The target is an HTH marR-type domain-containing protein from Pseudomonadota.

Target sequence: MDDASIAPVQSQTEGDLELGRLGDFVGFRLRRIQNQLSREFAKVTDKYQLRQGLFSALAIISANPGLSQIMLAREVGLDKSLAVMVVDELEARGWAERRRSPVDRRRHALYTTEAGEAWLTEMFAALELVEHDVLDALGEADRILLNGILDRVYKTCFRG

Starting minibinder sequence: SIRRIMRIGYRLFEYFIERGDLQAAYFIYDFMFNVANDYLQALSDDDDDDDDDDDGDEELDRLEEEFVRLFRSMMRRLLEAERRARQ

This is the structural model for those sequences.
Amino acid sequence: MDDASIAPVQSQTEGDLELGRLGDFVGFRLRRIQNQLSREFAKVTDKYQLRQGLFSALAIISANPGLSQIMLAREVGLDKSLAVMVVDELEARGWAERRRSPVDRRRHALYTTEAGEAWLTEMFAALELVEHDVLDALGEADRILLNGILDRVYKTCFRG
Amino acid sequence: SIRRIMRIGYRLFEYFIERGDLQAAYFIYDFMFNVANDYLQALSDDDDDDDDDDDGDEELDRLEEEFVRLFRSMMRRLLEAERRARQ
Repeated sequence: MDDASIAPVQSQTEGDLELGRLGDFVGFRLRRIQNQLSREFAKVTDKYQLRQGLFSALAIISANPGLSQIMLAREVGLDKSLAVMVVDELEARGWAERRRSPVDRRRHALYTTEAGEAWLTEMFAALELVEHDVLDALGEADRILLNGILDRVYKTCFRG
Repeated sequence: SIRRIMRIGYRLFEYFIERGDLQAAYFIYDFMFNVANDYLQALSDDDDDDDDDDDGDEELDRLEEEFVRLFRSMMRRLLEAERRARQ
């Protein structure tokens, strides 16, 4: 029934819906990809009752040993008092610990534990699998380029 | 109001905890936490940074204390429920 002389409806088997003007907005595309990543990540890590804020907070502490709670709150977009709750939860799970900062007694320096690092390793492995599946169309070079572009935007919007 | 939203959310949270539905309980917790965080962030962005000790800071501090107590209580129940599920 396909007639090349008539502008047929796009194939429905591939889900190739035209985005129109929305396709010009990087933010729309990013939101759609993030939604898909979140759905797939949740399927893999559901047995751990993963909360995204908990994972992100611990990952940032791991990358920045000795980070203050104030800097953690800023980096992950948390109210200063609620950031305390996230750190309390990390300590209750045995994944992070507070030490009094030798530079500023009013602040705590945050460190991961061995158990926290093990948990992060497991979660990053799960995230890597999900991300590769969702972004299957990208080769290694495109992934590196994309990540670099996103990092520039991130540092501009959320630095500091 | 934000307090009414938190009260309703807490009742839903209790419902799911009592039924052992940890997935739903965590979803409710996370939803409430994010709503509270966005609200507090909006209040902090609107505060008067020209002084350190006005009534605005006192109200924000009071609300923060309320939310911290609420989420601390909820997290305690979640961790206990997790322990029971593992047994």

Every structure here is a computed model, and every verdict on binding is a prediction drawn from it, not a measurement.

## Mutant 1

The binder substitutions S1→G, Y26→W and M75→L are together predicted to be beneficial. On helix 2, W26 gives up tyrosine's contacts with target Q49 and R93 and lays its larger ring against R51 and E89. On helix 3, L75 keeps methionine's contact with target E89 and adds M85. Position 1 lies in a loop with no steady target contact, so better packing at 26 and 75 is the likelier explanation. This mutant becomes the template for further changes.

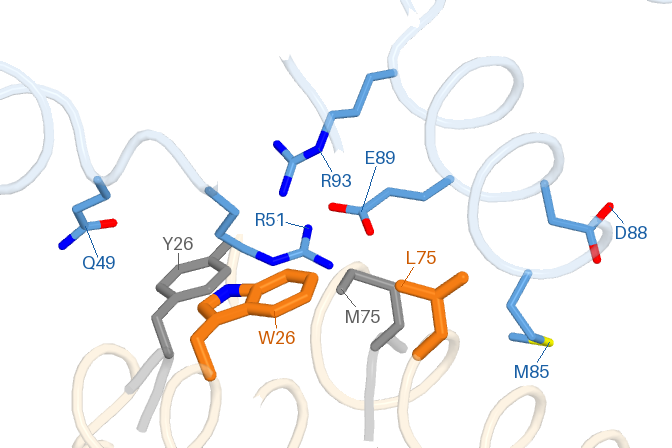
Y26→W and M75→L near target R51, M85 and E89, with old side chains gray, new ones orange and target residues blue. Only one of the repeated predictions is pictured each time, with dashes for its possible hydrogen bonds; the text follows the consensus of the predictions, so the two can differ.

## Mutant 2

Y29→V, N37→Q and L79→Q are predicted to be strongly deleterious. No reliable bound arrangement emerges. In the template, binder Y29 and L79 only graze the target, whereas N37 on helix 2 hydrogen-bonds to the backbone of target loop residues G77 and D79. Glutamine's extra length may spoil that fit.

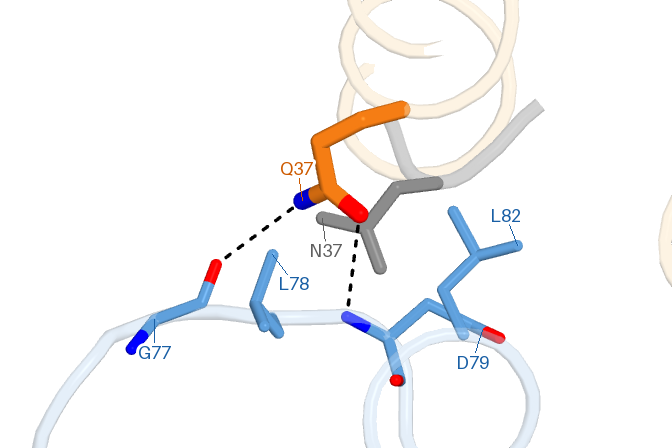
N37→Q beside target G77, L78, D79 and L82.

## Mutant 3

For F33→I, L75→Y and E82→D, the prediction is strongly deleterious. Binder F33, on helix 2, covers a hydrophobic patch of target L78, L82, M85 and V86, but the smaller isoleucine packs against R51 instead. Y75 loses target M85, and the shorter D82 lacks glutamate's salt bridge to target R93. Any of these losses could contribute.

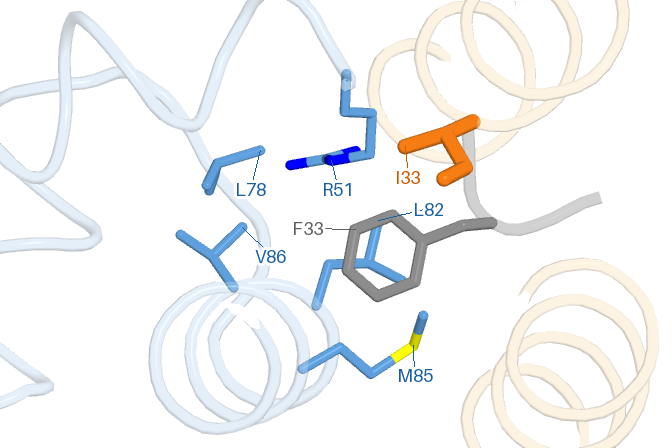
F33→I with target R51, L78, L82, M85 and V86.

## Mutant 4

Combining N37→I, L40→Y and R72→W is predicted to be highly deleterious. The model cannot place the binder with confidence. Isoleucine cannot make N37's side-chain hydrogen bonds, and bulky rings replace L40, which packs against target D79 and L82, and R72, which pairs with target D88. Lost polar contacts and crowding are both plausible causes.

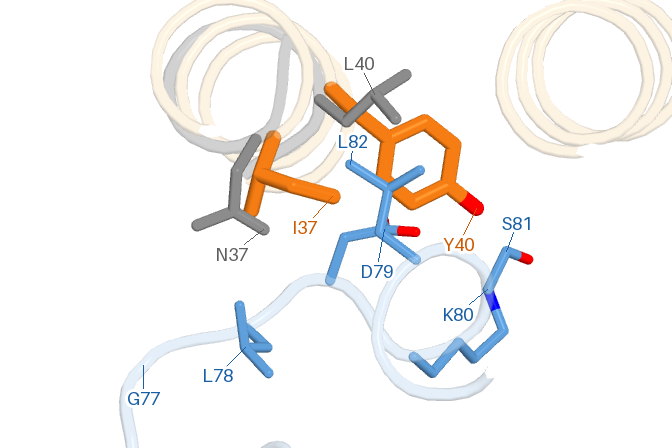
N37→I and L40→Y laid onto the template's pose, near target residues G77 through L82.

## Mutant 5

Y29→D, F33→L and E82→Q are also predicted to be strongly deleterious. Binder D29 forms a salt bridge with target R51, but neighboring D30 loses its own. L33 retains only L82 of the target's hydrophobic patch, and uncharged Q82 cannot form a salt bridge with target R93. The new ion pair seems merely to replace an old one while packing suffers.

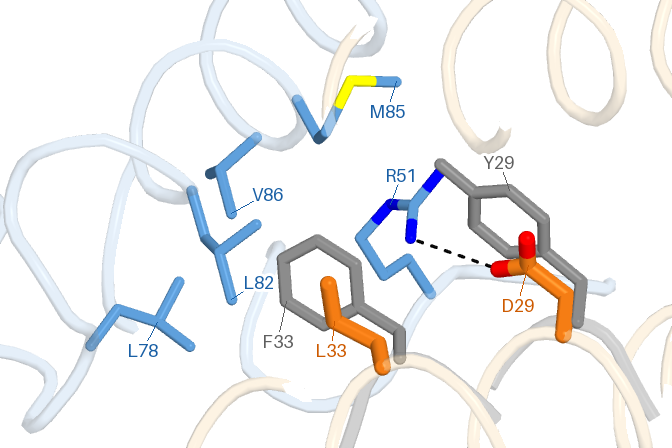
F33→L and Y29→D near target R51, L82 and M85.

## Mutant 6

The set Q23→H, W26→N and L40→I is predicted to be neutral. On helix 2, H23 reaches target D46, which glutamine did not steadily touch, while the small N26 only brushes target Q49 and R51. I40 preserves leucine's contacts. The gain at 23 may offset the loss of the ring and of binder D30's salt bridge. The template is retained.

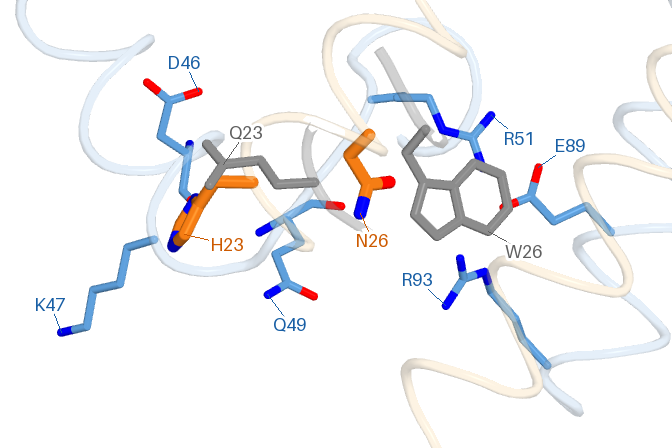
W26→N and Q23→H near target D46, Q49 and R51.

## Mutant 7

With Q23→K and R72→K, the predicted effect is beneficial. Lysine brings a long, positively charged side chain to position 23 and forms a salt bridge with target D46. On helix 3, K72 still packs against target M85 but lacks arginine's bridge to D88. The new pairing at 23 is the more plausible source of the gain, and both lysines enter the template.

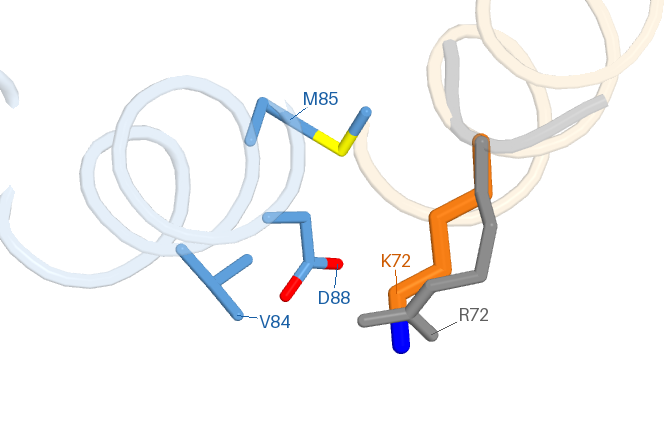
R72→K beside target V84, M85 and D88.

## Mutant 8

A strongly deleterious effect is predicted for K23→A, W26→Y and D46→S. Alanine removes the salt bridge to target D46, and Y26 exchanges tryptophan's packing against target R51 and E89 for a hydrogen bond to R93. The binder's own residue 46 makes no steady contact in either form, which points to the other two positions.

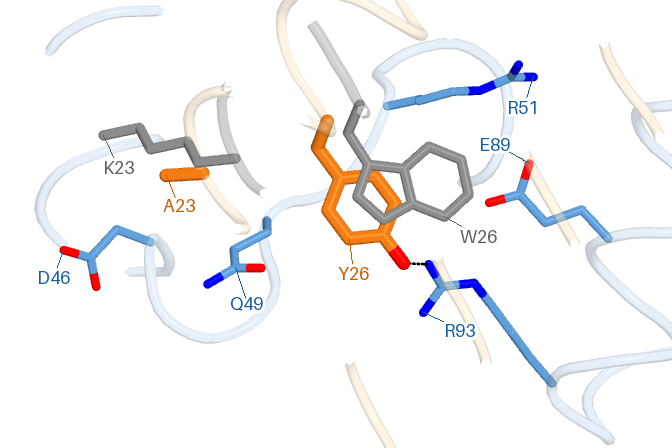
W26→Y and K23→A near target D46, R51, E89 and R93.

## Mutant 9

A36→L, E64→W and L79→R are predicted to be highly deleterious. On helix 3, W64 packs against target S81 and L82 but forfeits glutamate's hydrogen bond to S81 and salt bridge to K80. Binder R79 gains a bridge to target E89, while residue 36 still only grazes L82. The binder shifts, perhaps to accommodate the added bulk, and its W26 and D30 lose contacts.

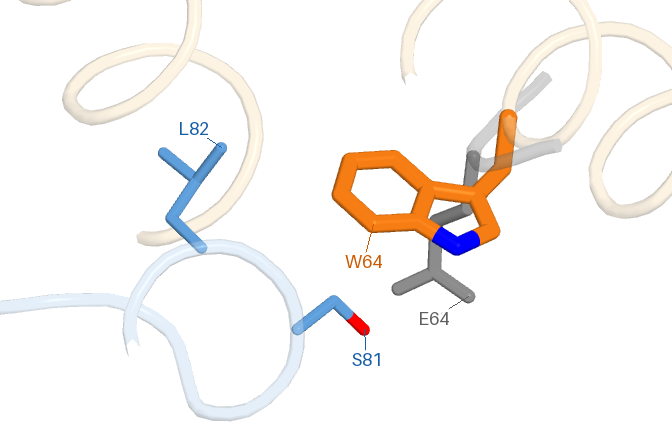
E64→W near target S81 and L82, with the old binder laid onto the new pose.

## Mutant 10

The prediction for E64→D, E82→Q and R86→Y is strongly deleterious. Binder D64 stays close to the like-charged target D79 but no longer pairs with K80. Q82 trades the salt bridge with target R93 for hydrogen bonds to the Y48 and Q49 backbone. Y86 removes a positive charge near target R93, yet that relief apparently cannot make up for the lost ion pairs.

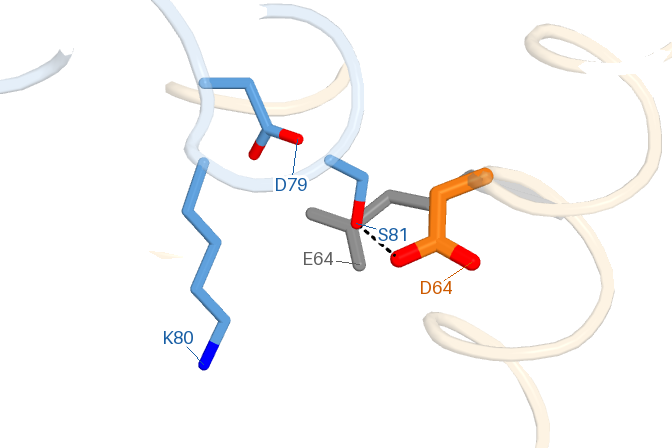
E64→D beside target D79, K80 and S81.

## Mutant 11

Together, F33→A, Q41→A and L75→I are predicted to be severely deleterious. No dependable model of the complex results. Alanine strips away both the ring covering the target's hydrophobic patch and binder Q41's contact with target D79, while isoleucine reshapes the side chain facing M85 and E89. Losing F33 is the leading suspect, though it is not tested alone.

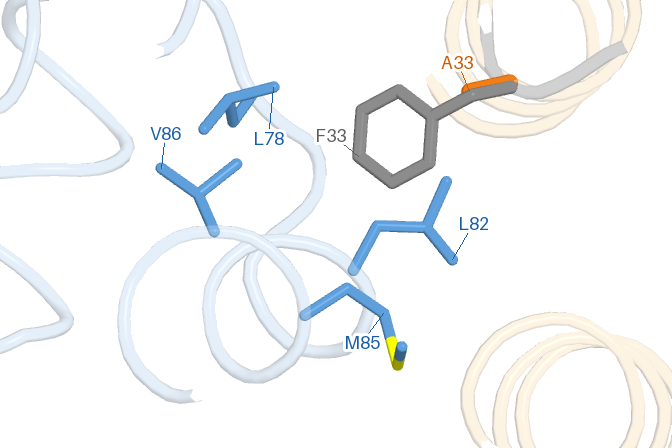
F33→A laid onto the template's pose, facing target L78, L82, M85 and V86.

## Mutant 12

The pair A36→I and E82→R is predicted to be strongly deleterious. Like alanine, I36 makes only glancing contact with target L82. The charge reversal at binder position 82, however, replaces a salt bridge with two neighboring positive charges, its own and that of target R93. Repulsion is a reasonable explanation.

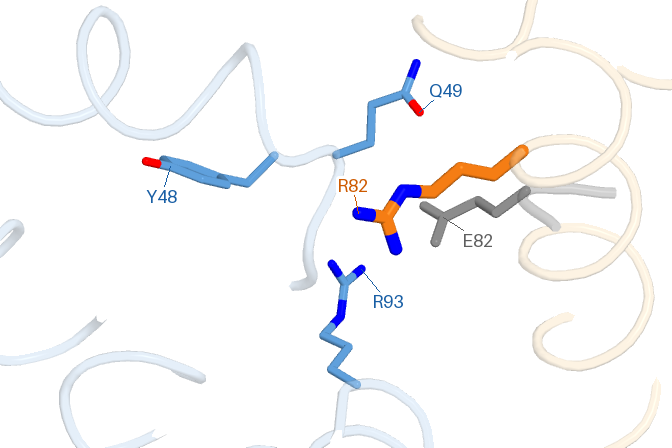
E82→R near target Y48, Q49 and R93.

## Mutant 13

Q41→L and S73→E come out as neutral in the prediction. Leucine at binder position 41, on helix 2, packs against target D79 as glutamine does, and residue 73 has no steady contact before or after. Position 41 seems not to need a polar tip. The template stays.

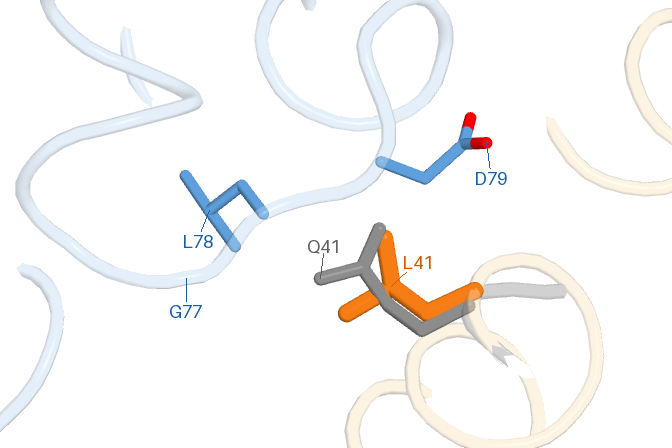
Q41→L beside target G77, L78 and D79.

## Mutant 14

L40→Y, Q41→L and L75→R are predicted to be highly deleterious. Y40 keeps leucine's target partners, and L41 moves from target D79 to G77. R75 forms a salt bridge with target E89 but loses M85, and the bridges from binder E64 and E82 disappear. Since Q41→L was tolerated before, the larger residues at 40 and 75 are likelier causes.

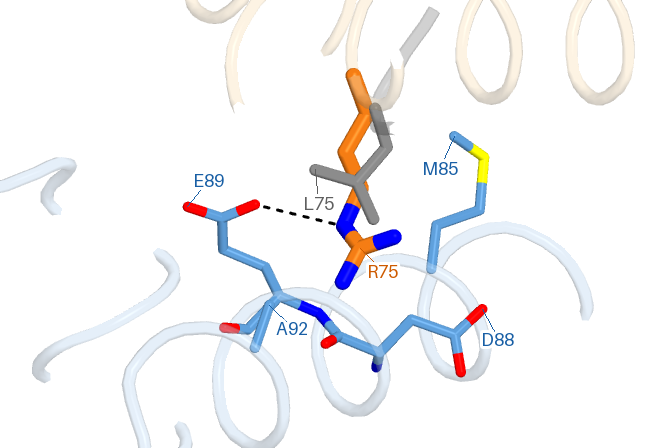
L75→R near target M85, D88, E89 and A92.

## Mutant 15

A24→R, E64→Q and L78→A are predicted to be beneficial. Glutamine removes the negative charge beside target D79 and hydrogen-bonds to it instead, at the cost of the K80 salt bridge and S81 hydrogen bond. Binder Q41 also gains a hydrogen bond to the target G77 backbone. Binder residues 24 and 78 make no steady target contact. Relieved repulsion may help, though no substitution is isolated. All three join the template.

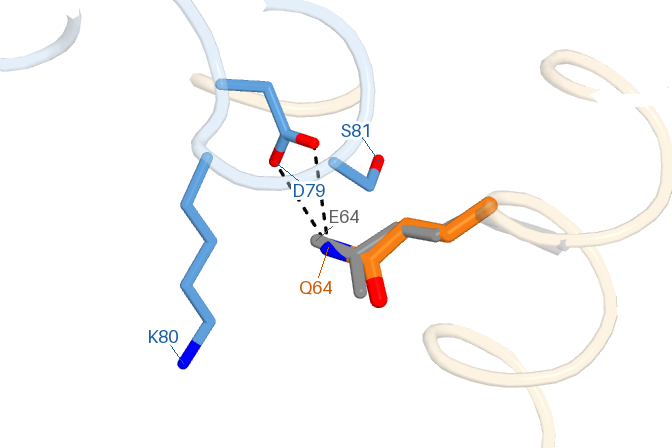
E64→Q beside target D79, K80 and S81.

## Mutant 16

The predicted effect of Q41→L, Q64→E and K72→R is neutral. L41 swaps the hydrogen bond to target G77 for packing against D79. E64 recovers its bridge to target K80 along with the unfavorable closeness to D79, and R72, like lysine, packs against target M85. Restoring glutamate at no evident cost cautions against crediting Q64 alone for the previous gain. The template is kept.

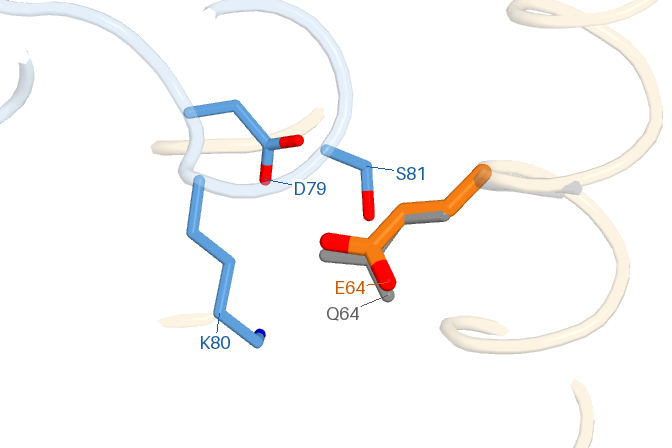
Q64→E beside target D79, K80 and S81.

## Mutant 17

D30→N, K72→Y and L75→D are predicted to be deleterious. N30 trades its salt bridge with target R51 for backbone hydrogen bonds to L50 and Q52, and Y72 adds a hydrogen bond to target D88. D75 pairs with R51 but sits near the like-charged E89, and both it and binder F33 lose target M85. The polar gains seem not to repay the lost packing.

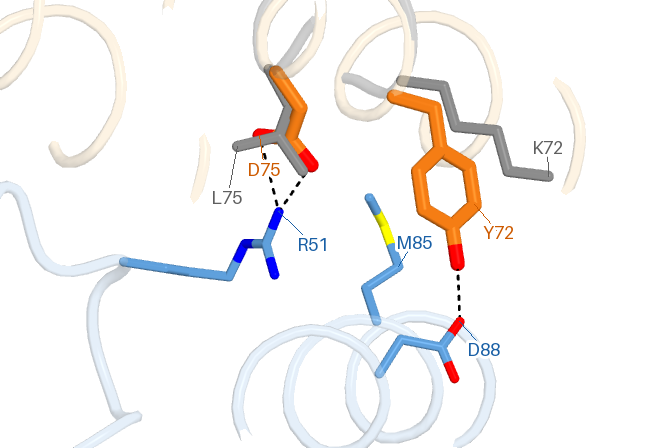
L75→D and K72→Y near target R51, M85 and D88, with the old binder laid onto the new pose.

## What the predictions favor

The best design is mutant 15, which carries S1→G, Q23→K, A24→R, Y26→W, E64→Q, R72→K, M75→L and L78→A. Its interface is modeled with confidence, and it is predicted to bind far better than the starting design.

Final sequence: GIRRIMRIGYRLFEYFIERGDLKRAWFIYDFMFNVANDYLQALSDDDDDDDDDDDGDEELDRLQEEFVRLFKSMLRRALEAERRARQ

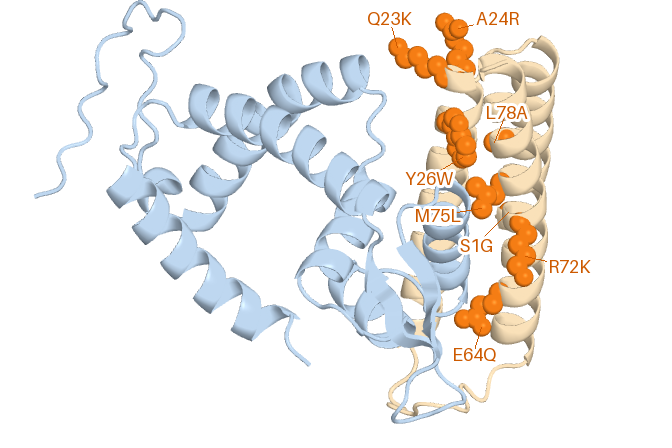
The final complex, with the target pale blue, the binder pale orange and side chains that differ from the start as orange spheres.

Because substitutions come in groups, the preferences at individual positions are inferences. The predictions favor a hydrophobic center, with binder F33, F71 and L75 covering the target patch around L82 and M85, and leucine or isoleucine at 40 against target L82. Beside it, they favor the short amide of binder N37 bonding to the backbone of target G77 and D79.

Around that center, they favor complementary charges: binder K23 with target D46, binder D30 with target R51, and binder E82 with target R93. Tryptophan suits binder position 26, against target R51 and E89, although asparagine is tolerated in one combination. There is room for glutamine or leucine at 41, glutamine or glutamate at 64, and lysine or arginine at 72.

The changes to avoid are those found only in mutants predicted to bind worse: shrinking F33, replacing N37, shortening E82 or altering its charge, adding bulk at 36, placing aromatic rings at 40, 64 or 72, and putting a charge at 75. A new salt bridge is not expected to help when it comes at the expense of the central packing.